User: The target is the flagellar protein FliT from Pectobacterium atrosepticum, and the binder is a nanobody. Where do they meet?

Target: MVSPHRLLKDYQQLLSLSQKILHLAISGQWDTLVEQEIVYVQSVEGLVNTPIPDEIDSVMRLHLRQILQEVMDNEAKVKQLLQKRMDELSSLMGQSLKQKSINATYSEFAGQRRLLDDPLPDETRS

Starting nanobody: DVQLVESGGGLVQPGGSLRLSCAASGFLIEDYGMGWFRQAPGKEREFIGAISWDGYRKWYAYSEKGRFTISRDNSKNTLYLQMNSLRPEDTAVYYCAATLHFDVIELLVDYWGQGTLVTVSS

The predicted pose of the binder on its target:
């Protein structure tokens, strides 16, 4: 049987992970975010396999729901930021393809930095 | 007008297989995490498996490892559960679930289906 203290600790850890992932999304650290997503997924696996006892008191149940609501809010923000990033990547790929078509006349192709892997704006090149 | 409708349940012999479907209407599952739960008579509803909105992440109940496969087809707005090597203890009503988040944790489920009965008996 999972104790109430252990259950709360596990849910608090999920919240901490969701906050870290949101911070990484806001700051544009997408490679690190992907690594942390693996940890987050593993944490979710543990939670979905840990039944909440029927006899857990109403104060604790409310607390767990409040934690989950905050996790939900963080996930929604991350999803929005991810969609925005995907849209930016699609635009950069379109611009890169157009630029590569122009540069094909001059045989300048493989010199571009990693637009698909890490398409952060690079002020040293722009 | 939001609805999840499960199908594919029925009577099957031990060792047999079934494929459950969950057709969504009134919303697009592409934005939702999806999952399967089951409830045997006199027991609490239990988690079976979940799949993230993009299909990239899947979770299964530890007790079901290797026997069940969850999948989704967003173009058909449908969730699936392939169940193999069925046993009498798999007899239950199986429910489809949707949540607007990555996690298909029971407390977060936005929509439940009405259920489909699976009976495993000789």

Expert: The site is largely helical, with FliT's hydrophobic Val44, Val48, Ile52, Leu68 and Met72 bordered by polar residues. The nanobody covers it mainly with CDR3, helped by CDR2 and the framework. Numbering is sequential along each chain, without an antibody scheme. None of these binders has been made or tested; all structures and outcomes are predictions.

User: What happens with D103L and I105H together?

Expert: Binder Asp103 hydrogen-bonds to FliT Tyr40, touches Val44 and lies near the like-charged Glu75, while binder Ile105 rests against FliT Leu68. The modelled interface improves slightly, making this mutant the best design so far. In a shifted pose, Leu103 meets FliT Met72, and His105 hydrogen-bonds to FliT Tyr11 while touching Ile52 and Leu68. Relief of charge repulsion may help, but this pair does not separate the substitutions' effects.

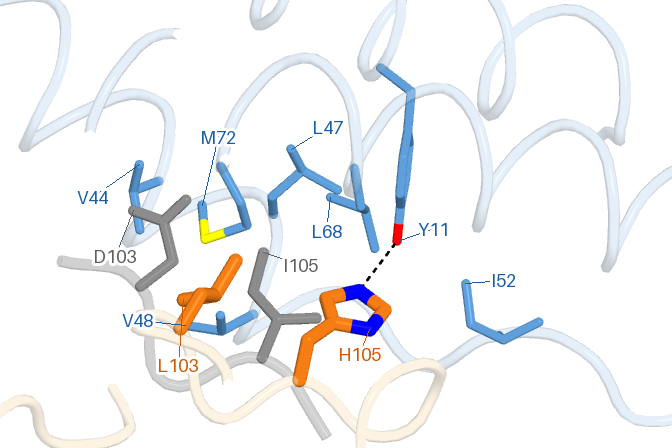
D103L and I105H near FliT Tyr11, Leu68 and Met72, with old side chains gray, new ones orange and target residues blue. In every panel, a dashed line is a polar contact in that particular model; the text follows the consensus of the predictions, so the two can differ.

User: What about H105S on that design?

Expert: Binder His105 contacts FliT Tyr11, Ile52 and Leu68. The calculation is indifferent to the substitution, so histidine stays. Serine only grazes Leu68, but the pose moves and binder Tyr56 bonds to the backbone of FliT Gly111, possibly compensating.

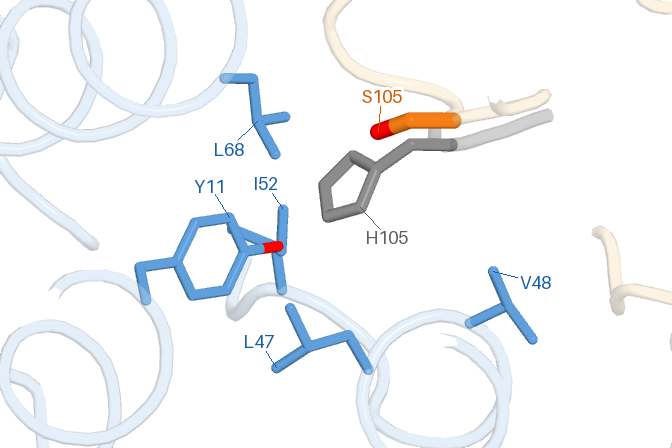
H105S beside FliT Tyr11, Ile52 and Leu68.

User: And going back to isoleucine, H105I?

Expert: This again removes histidine's hydrogen bond to FliT Tyr11. The modelled interface holds level, and His105 is retained. Isoleucine lies against FliT Leu47 and Leu68 in an altered pose. The hydrogen bond seems dispensable here, which tentatively points to D103L for the earlier small gain.

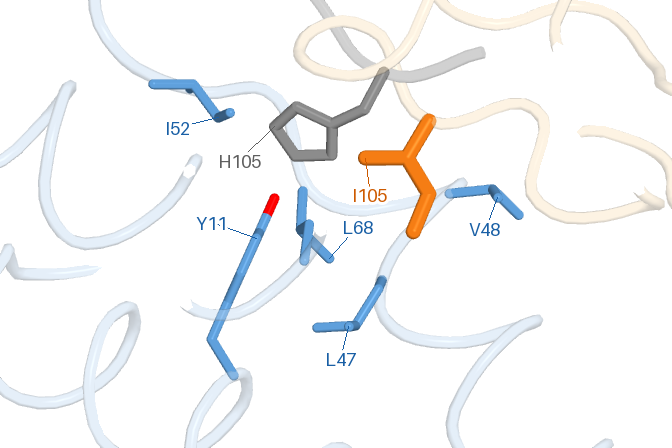
H105I with FliT Tyr11, Leu47 and Leu68.

User: What does L108E do?

Expert: Binder Leu108 sits against FliT Leu68 and Met72. This mutant is strongly disfavored by the calculation and is dropped. No reliable placement emerges, so its contacts are uncertain. A likely cause is the cost of burying a charge against hydrophobic side chains.

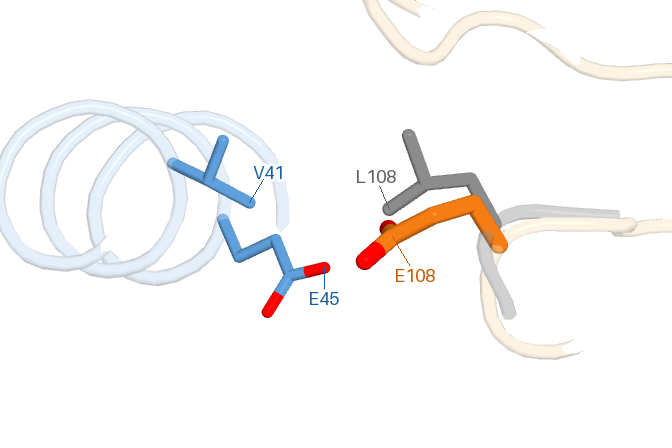
L108E, with the old binder overlaid on the new pose, near FliT Val41 and Glu45.

User: How do F102Y and L107M fare together?

Expert: Binder Phe102 touches FliT Glu75 and Ala76; binder Leu107 touches FliT Leu64 and Leu68, and its backbone bonds to Arg65. The result is essentially unchanged, and neither is kept. With the binder repositioned, Tyr102 hydrogen-bonds to FliT Glu37 and Met107 preserves the Arg65 bond. Binder His105 loses packing against FliT Tyr11 and Ile52, perhaps cancelling any gain.

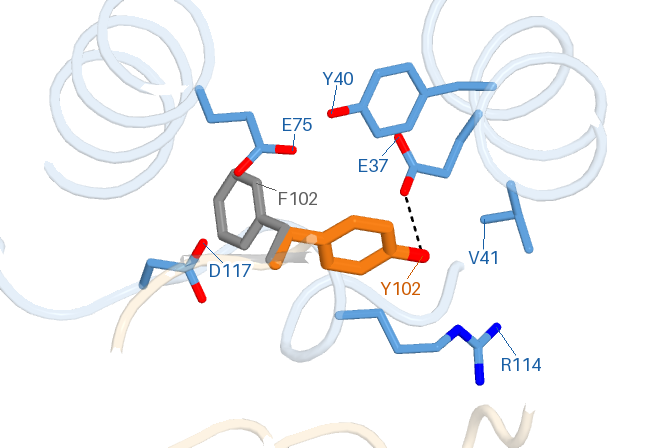
F102Y, with the old binder overlaid on the new pose, among FliT Glu37, Tyr40 and Glu75.

User: What about E106W?

Expert: Binder Glu106 leans on FliT Ile52. The modelled interface neither improves nor deteriorates, so glutamate remains. Tryptophan also reaches FliT Pro51, but the pose shifts and binder Leu107 leaves FliT Leu64. The extra bulk appears merely to trade contacts.

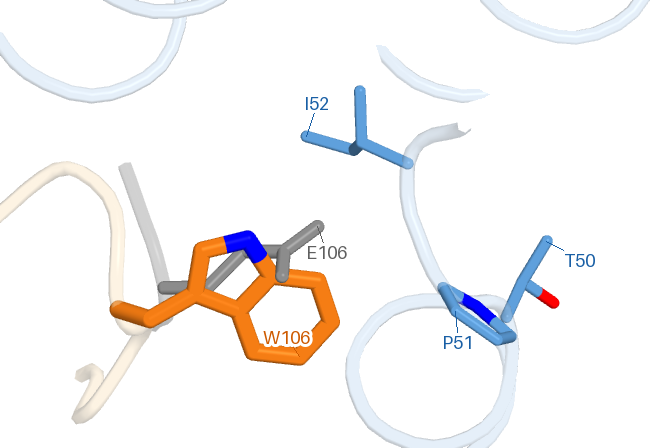
E106W next to FliT Thr50, Pro51 and Ile52.

User: And H101Y?

Expert: Binder His101 only brushes FliT Gln69. The modelled interface improves greatly, and this mutant becomes the best design so far. Tyr101 hydrogen-bonds to Gln69 and contacts FliT Met72 and Arg125, while a shift brings binder Leu103 onto FliT Val48. The longer aromatic side chain probably suits this border by offering both a nonpolar face and a hydroxyl.

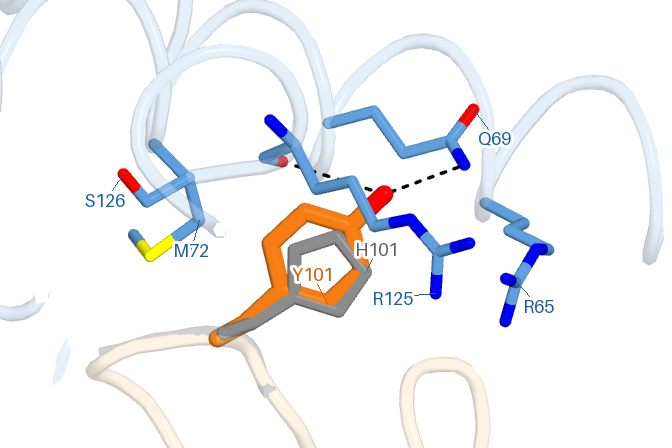
H101Y, with the old binder overlaid on the new pose, near FliT Gln69, Met72 and Arg125.

User: What follows from L100K?

Expert: Binder Leu100 lies against FliT Arg125. The modelled interface deteriorates, so leucine stays. Lysine scarcely reaches FliT Met72, and the rearranged binder loses the bond from its Tyr101 to FliT Gln69. Repulsion from Arg125 might drive that movement.

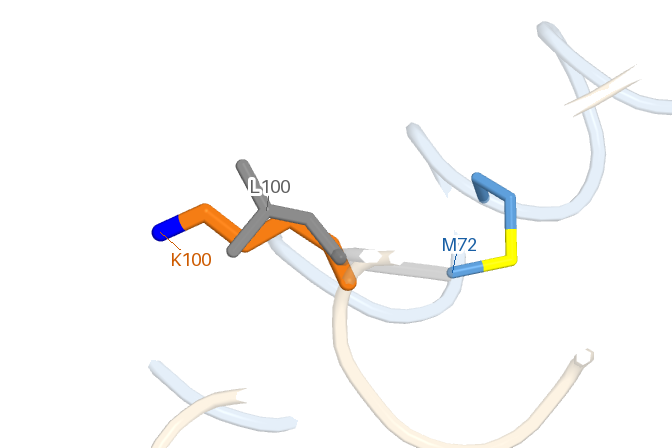
L100K, with the old binder overlaid on the new pose, beside FliT Met72.

User: What does W53Y do in CDR2?

Expert: Binder Trp53 makes only glancing contact with FliT Asp117. The calculation has no clear preference, and tryptophan stays. Tyrosine meets FliT Pro119 without disturbing the pose, but this loop contact apparently adds little.

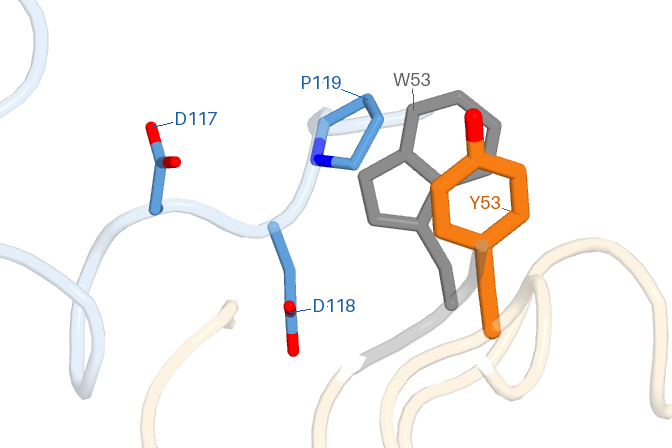
W53Y alongside FliT Asp117, Asp118 and Pro119.

User: And W53I?

Expert: The same faint contact with FliT Asp117 is at stake. The outcome is again level, and the substitution is not kept. Isoleucine finds no lasting partner as the pose moves, suggesting that the aromatic ring contributes little.

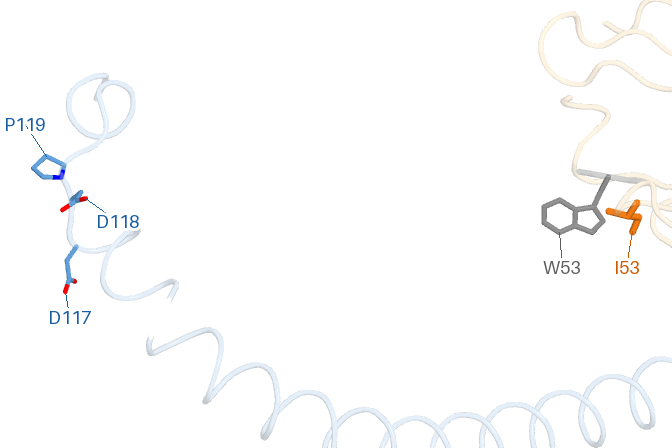
W53I near FliT Asp117, Asp118 and Pro119.

User: How about W53L?

Expert: Leucine also replaces the tryptophan skimming FliT Asp117. The modelled interface is about as good as before, so the best design so far stands. In a new pose, Leu53 touches FliT Asp122 and Glu123, with a backbone hydrogen bond to the latter. Contacts with this possibly mobile tail seem to bring no net benefit.

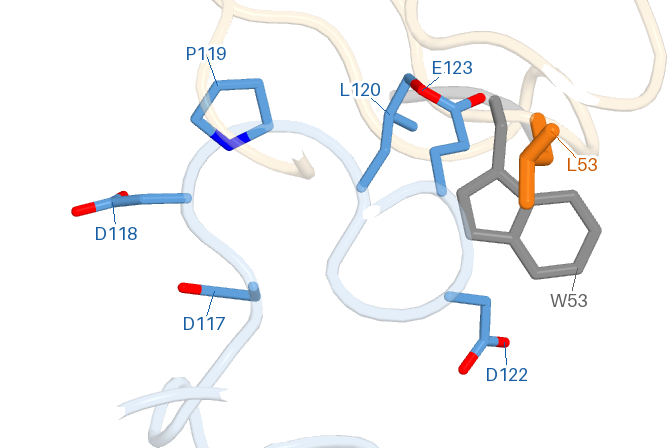
W53L with FliT Asp117, Asp122 and Glu123.

User: What happens with H105L?

Expert: Binder His105 now contacts FliT Val48 as well as Tyr11, Ile52 and Leu68. The calculation disfavors this mutant, and it is set aside. Leucine touches FliT Leu47, Val48 and Leu68 but cannot bond to Tyr11. Serine and isoleucine lack that bond too, yet are tolerated in the earlier design. The cause may therefore be this particular pose shift, which breaks the bond between binder Tyr101 and FliT Gln69.

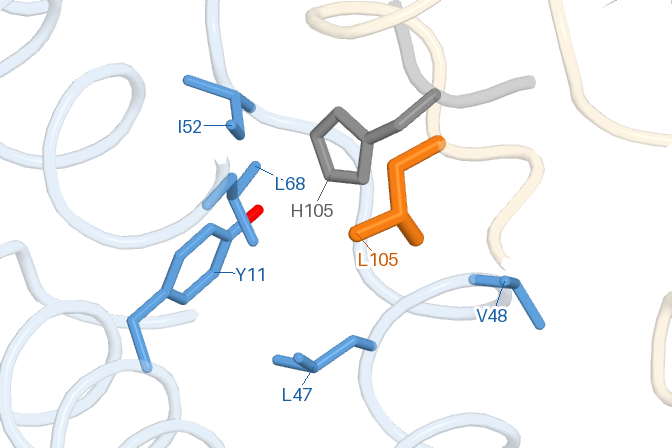
H105L among FliT Tyr11, Leu47, Val48 and Leu68.

User: And V109E?

Expert: Binder Val109 has only marginal contact with FliT Arg65. The modelled interface deteriorates sharply, so valine is retained. The mutant has no dependable docking geometry, and the contacts do not explain the loss. Valine may support the shape of CDR3.

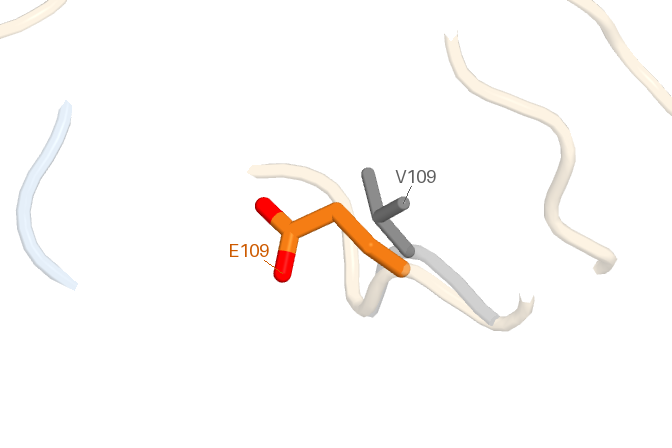
V109E, with the old binder overlaid on the new pose and no FliT residue close enough to draw.

User: What does W53K do?

Expert: Binder Trp53 still just grazes FliT Asp117. Lysine is favored by the calculation, and this mutant becomes the best design so far. Lys53 has no persistent partner, although the adjusted pose brings binder Phe102 against FliT Ala76. Direct contacts do not explain the gain. Longer-range attraction to FliT's acidic tail is plausible and would fit the indifference to uncharged replacements.

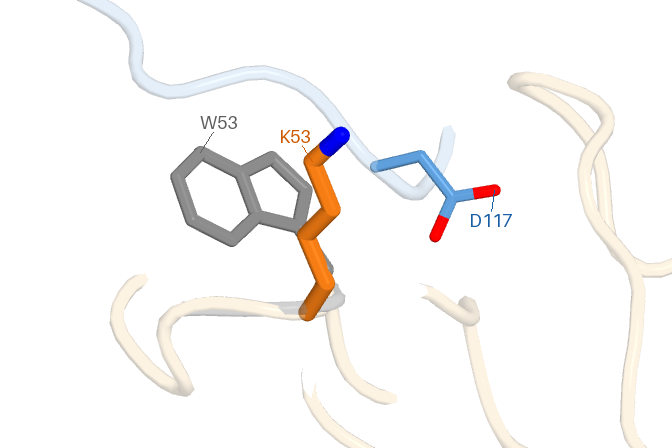
W53K, with the old binder overlaid on the new pose, near FliT Asp117.

User: What about D54N with F102R?

Expert: Binder Asp54 lightly touches FliT Asp118 and Pro119, while binder Phe102 lies along FliT Glu75, Ala76 and Lys79. There is no appreciable change, and neither is carried forward. Asn54 holds no stable contact. Arg102 forms a salt bridge with Glu75 but approaches the positive Lys79, so attraction and repulsion may cancel.

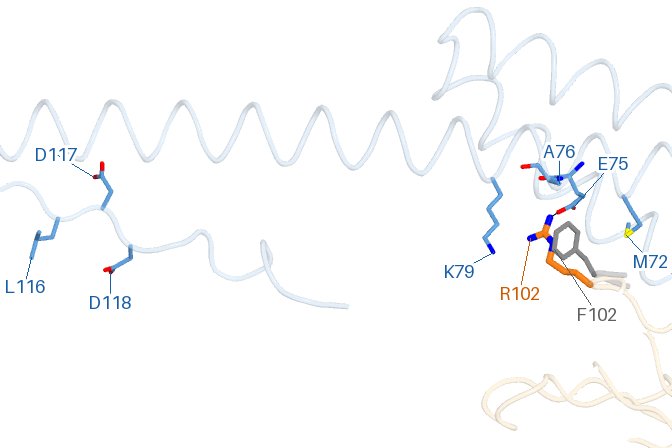
F102R beside FliT Glu75, Ala76 and Lys79.

User: And Y56G with L107V?

Expert: Binder Tyr56 has no consistent partner, whereas binder Leu107 nestles among FliT Ile52, Leu64, Arg65 and Leu68. The pair is heavily disfavored and is discarded. Val107 keeps the backbone bond to Arg65 but loses Ile52 and Leu64, and Gly56 remains unengaged. Valine's shorter reach could be responsible, or glycine could loosen CDR2; the effects cannot be separated.

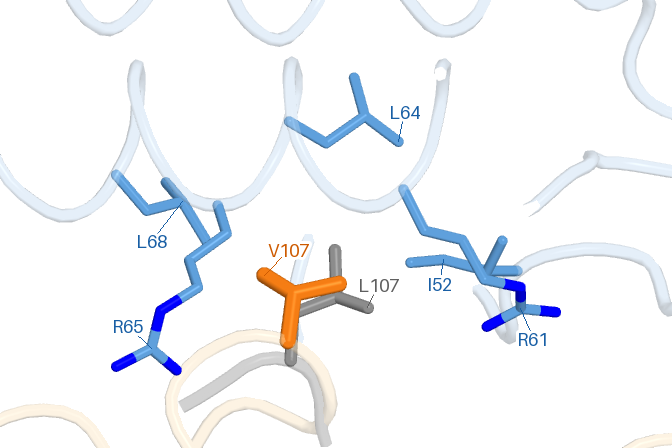
L107V among FliT Ile52, Leu64, Arg65 and Leu68.

User: Which design is best overall?

Expert: The one carrying W53K, H101Y, D103L and I105H. Its modelled interface improves greatly on the start, though the prediction is only moderately confident.

Final nanobody: DVQLVESGGGLVQPGGSLRLSCAASGFLIEDYGMGWFRQAPGKEREFIGAISKDGYRKWYAYSEKGRFTISRDNSKNTLYLQMNSLRPEDTAVYYCAATLYFLVHELLVDYWGQGTLVTVSS

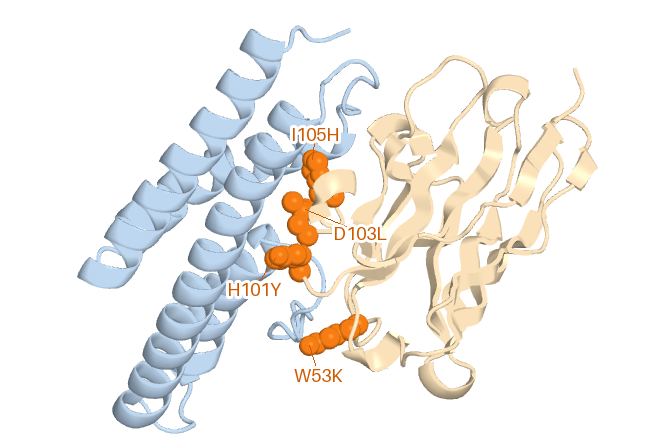
The final complex, with FliT pale blue, the nanobody pale orange and side chains that differ from the start as orange spheres.

User: What does this target want from a binder?

Expert: The predictions favor a hydrophobic CDR3 core, with binder Leu103, Leu107 and Leu108 covering FliT's patch of Val44, Val48, Ile52, Leu64, Leu68 and Met72. At its border, they favor tyrosine at binder position 101, reaching FliT Gln69, and histidine over leucine at 105 once that tyrosine is present. Framework Phe47 and Tyr62 add contacts with FliT Val48 and Asn49, respectively. Lysine is preferred at binder position 53, while 102 and 106 appear tolerant.

The calculations argue against glutamate at binder positions 108 and 109, lysine at 100, and glycine at 56 combined with valine at 107. Extra contacts with FliT's tail bring little predicted benefit by themselves.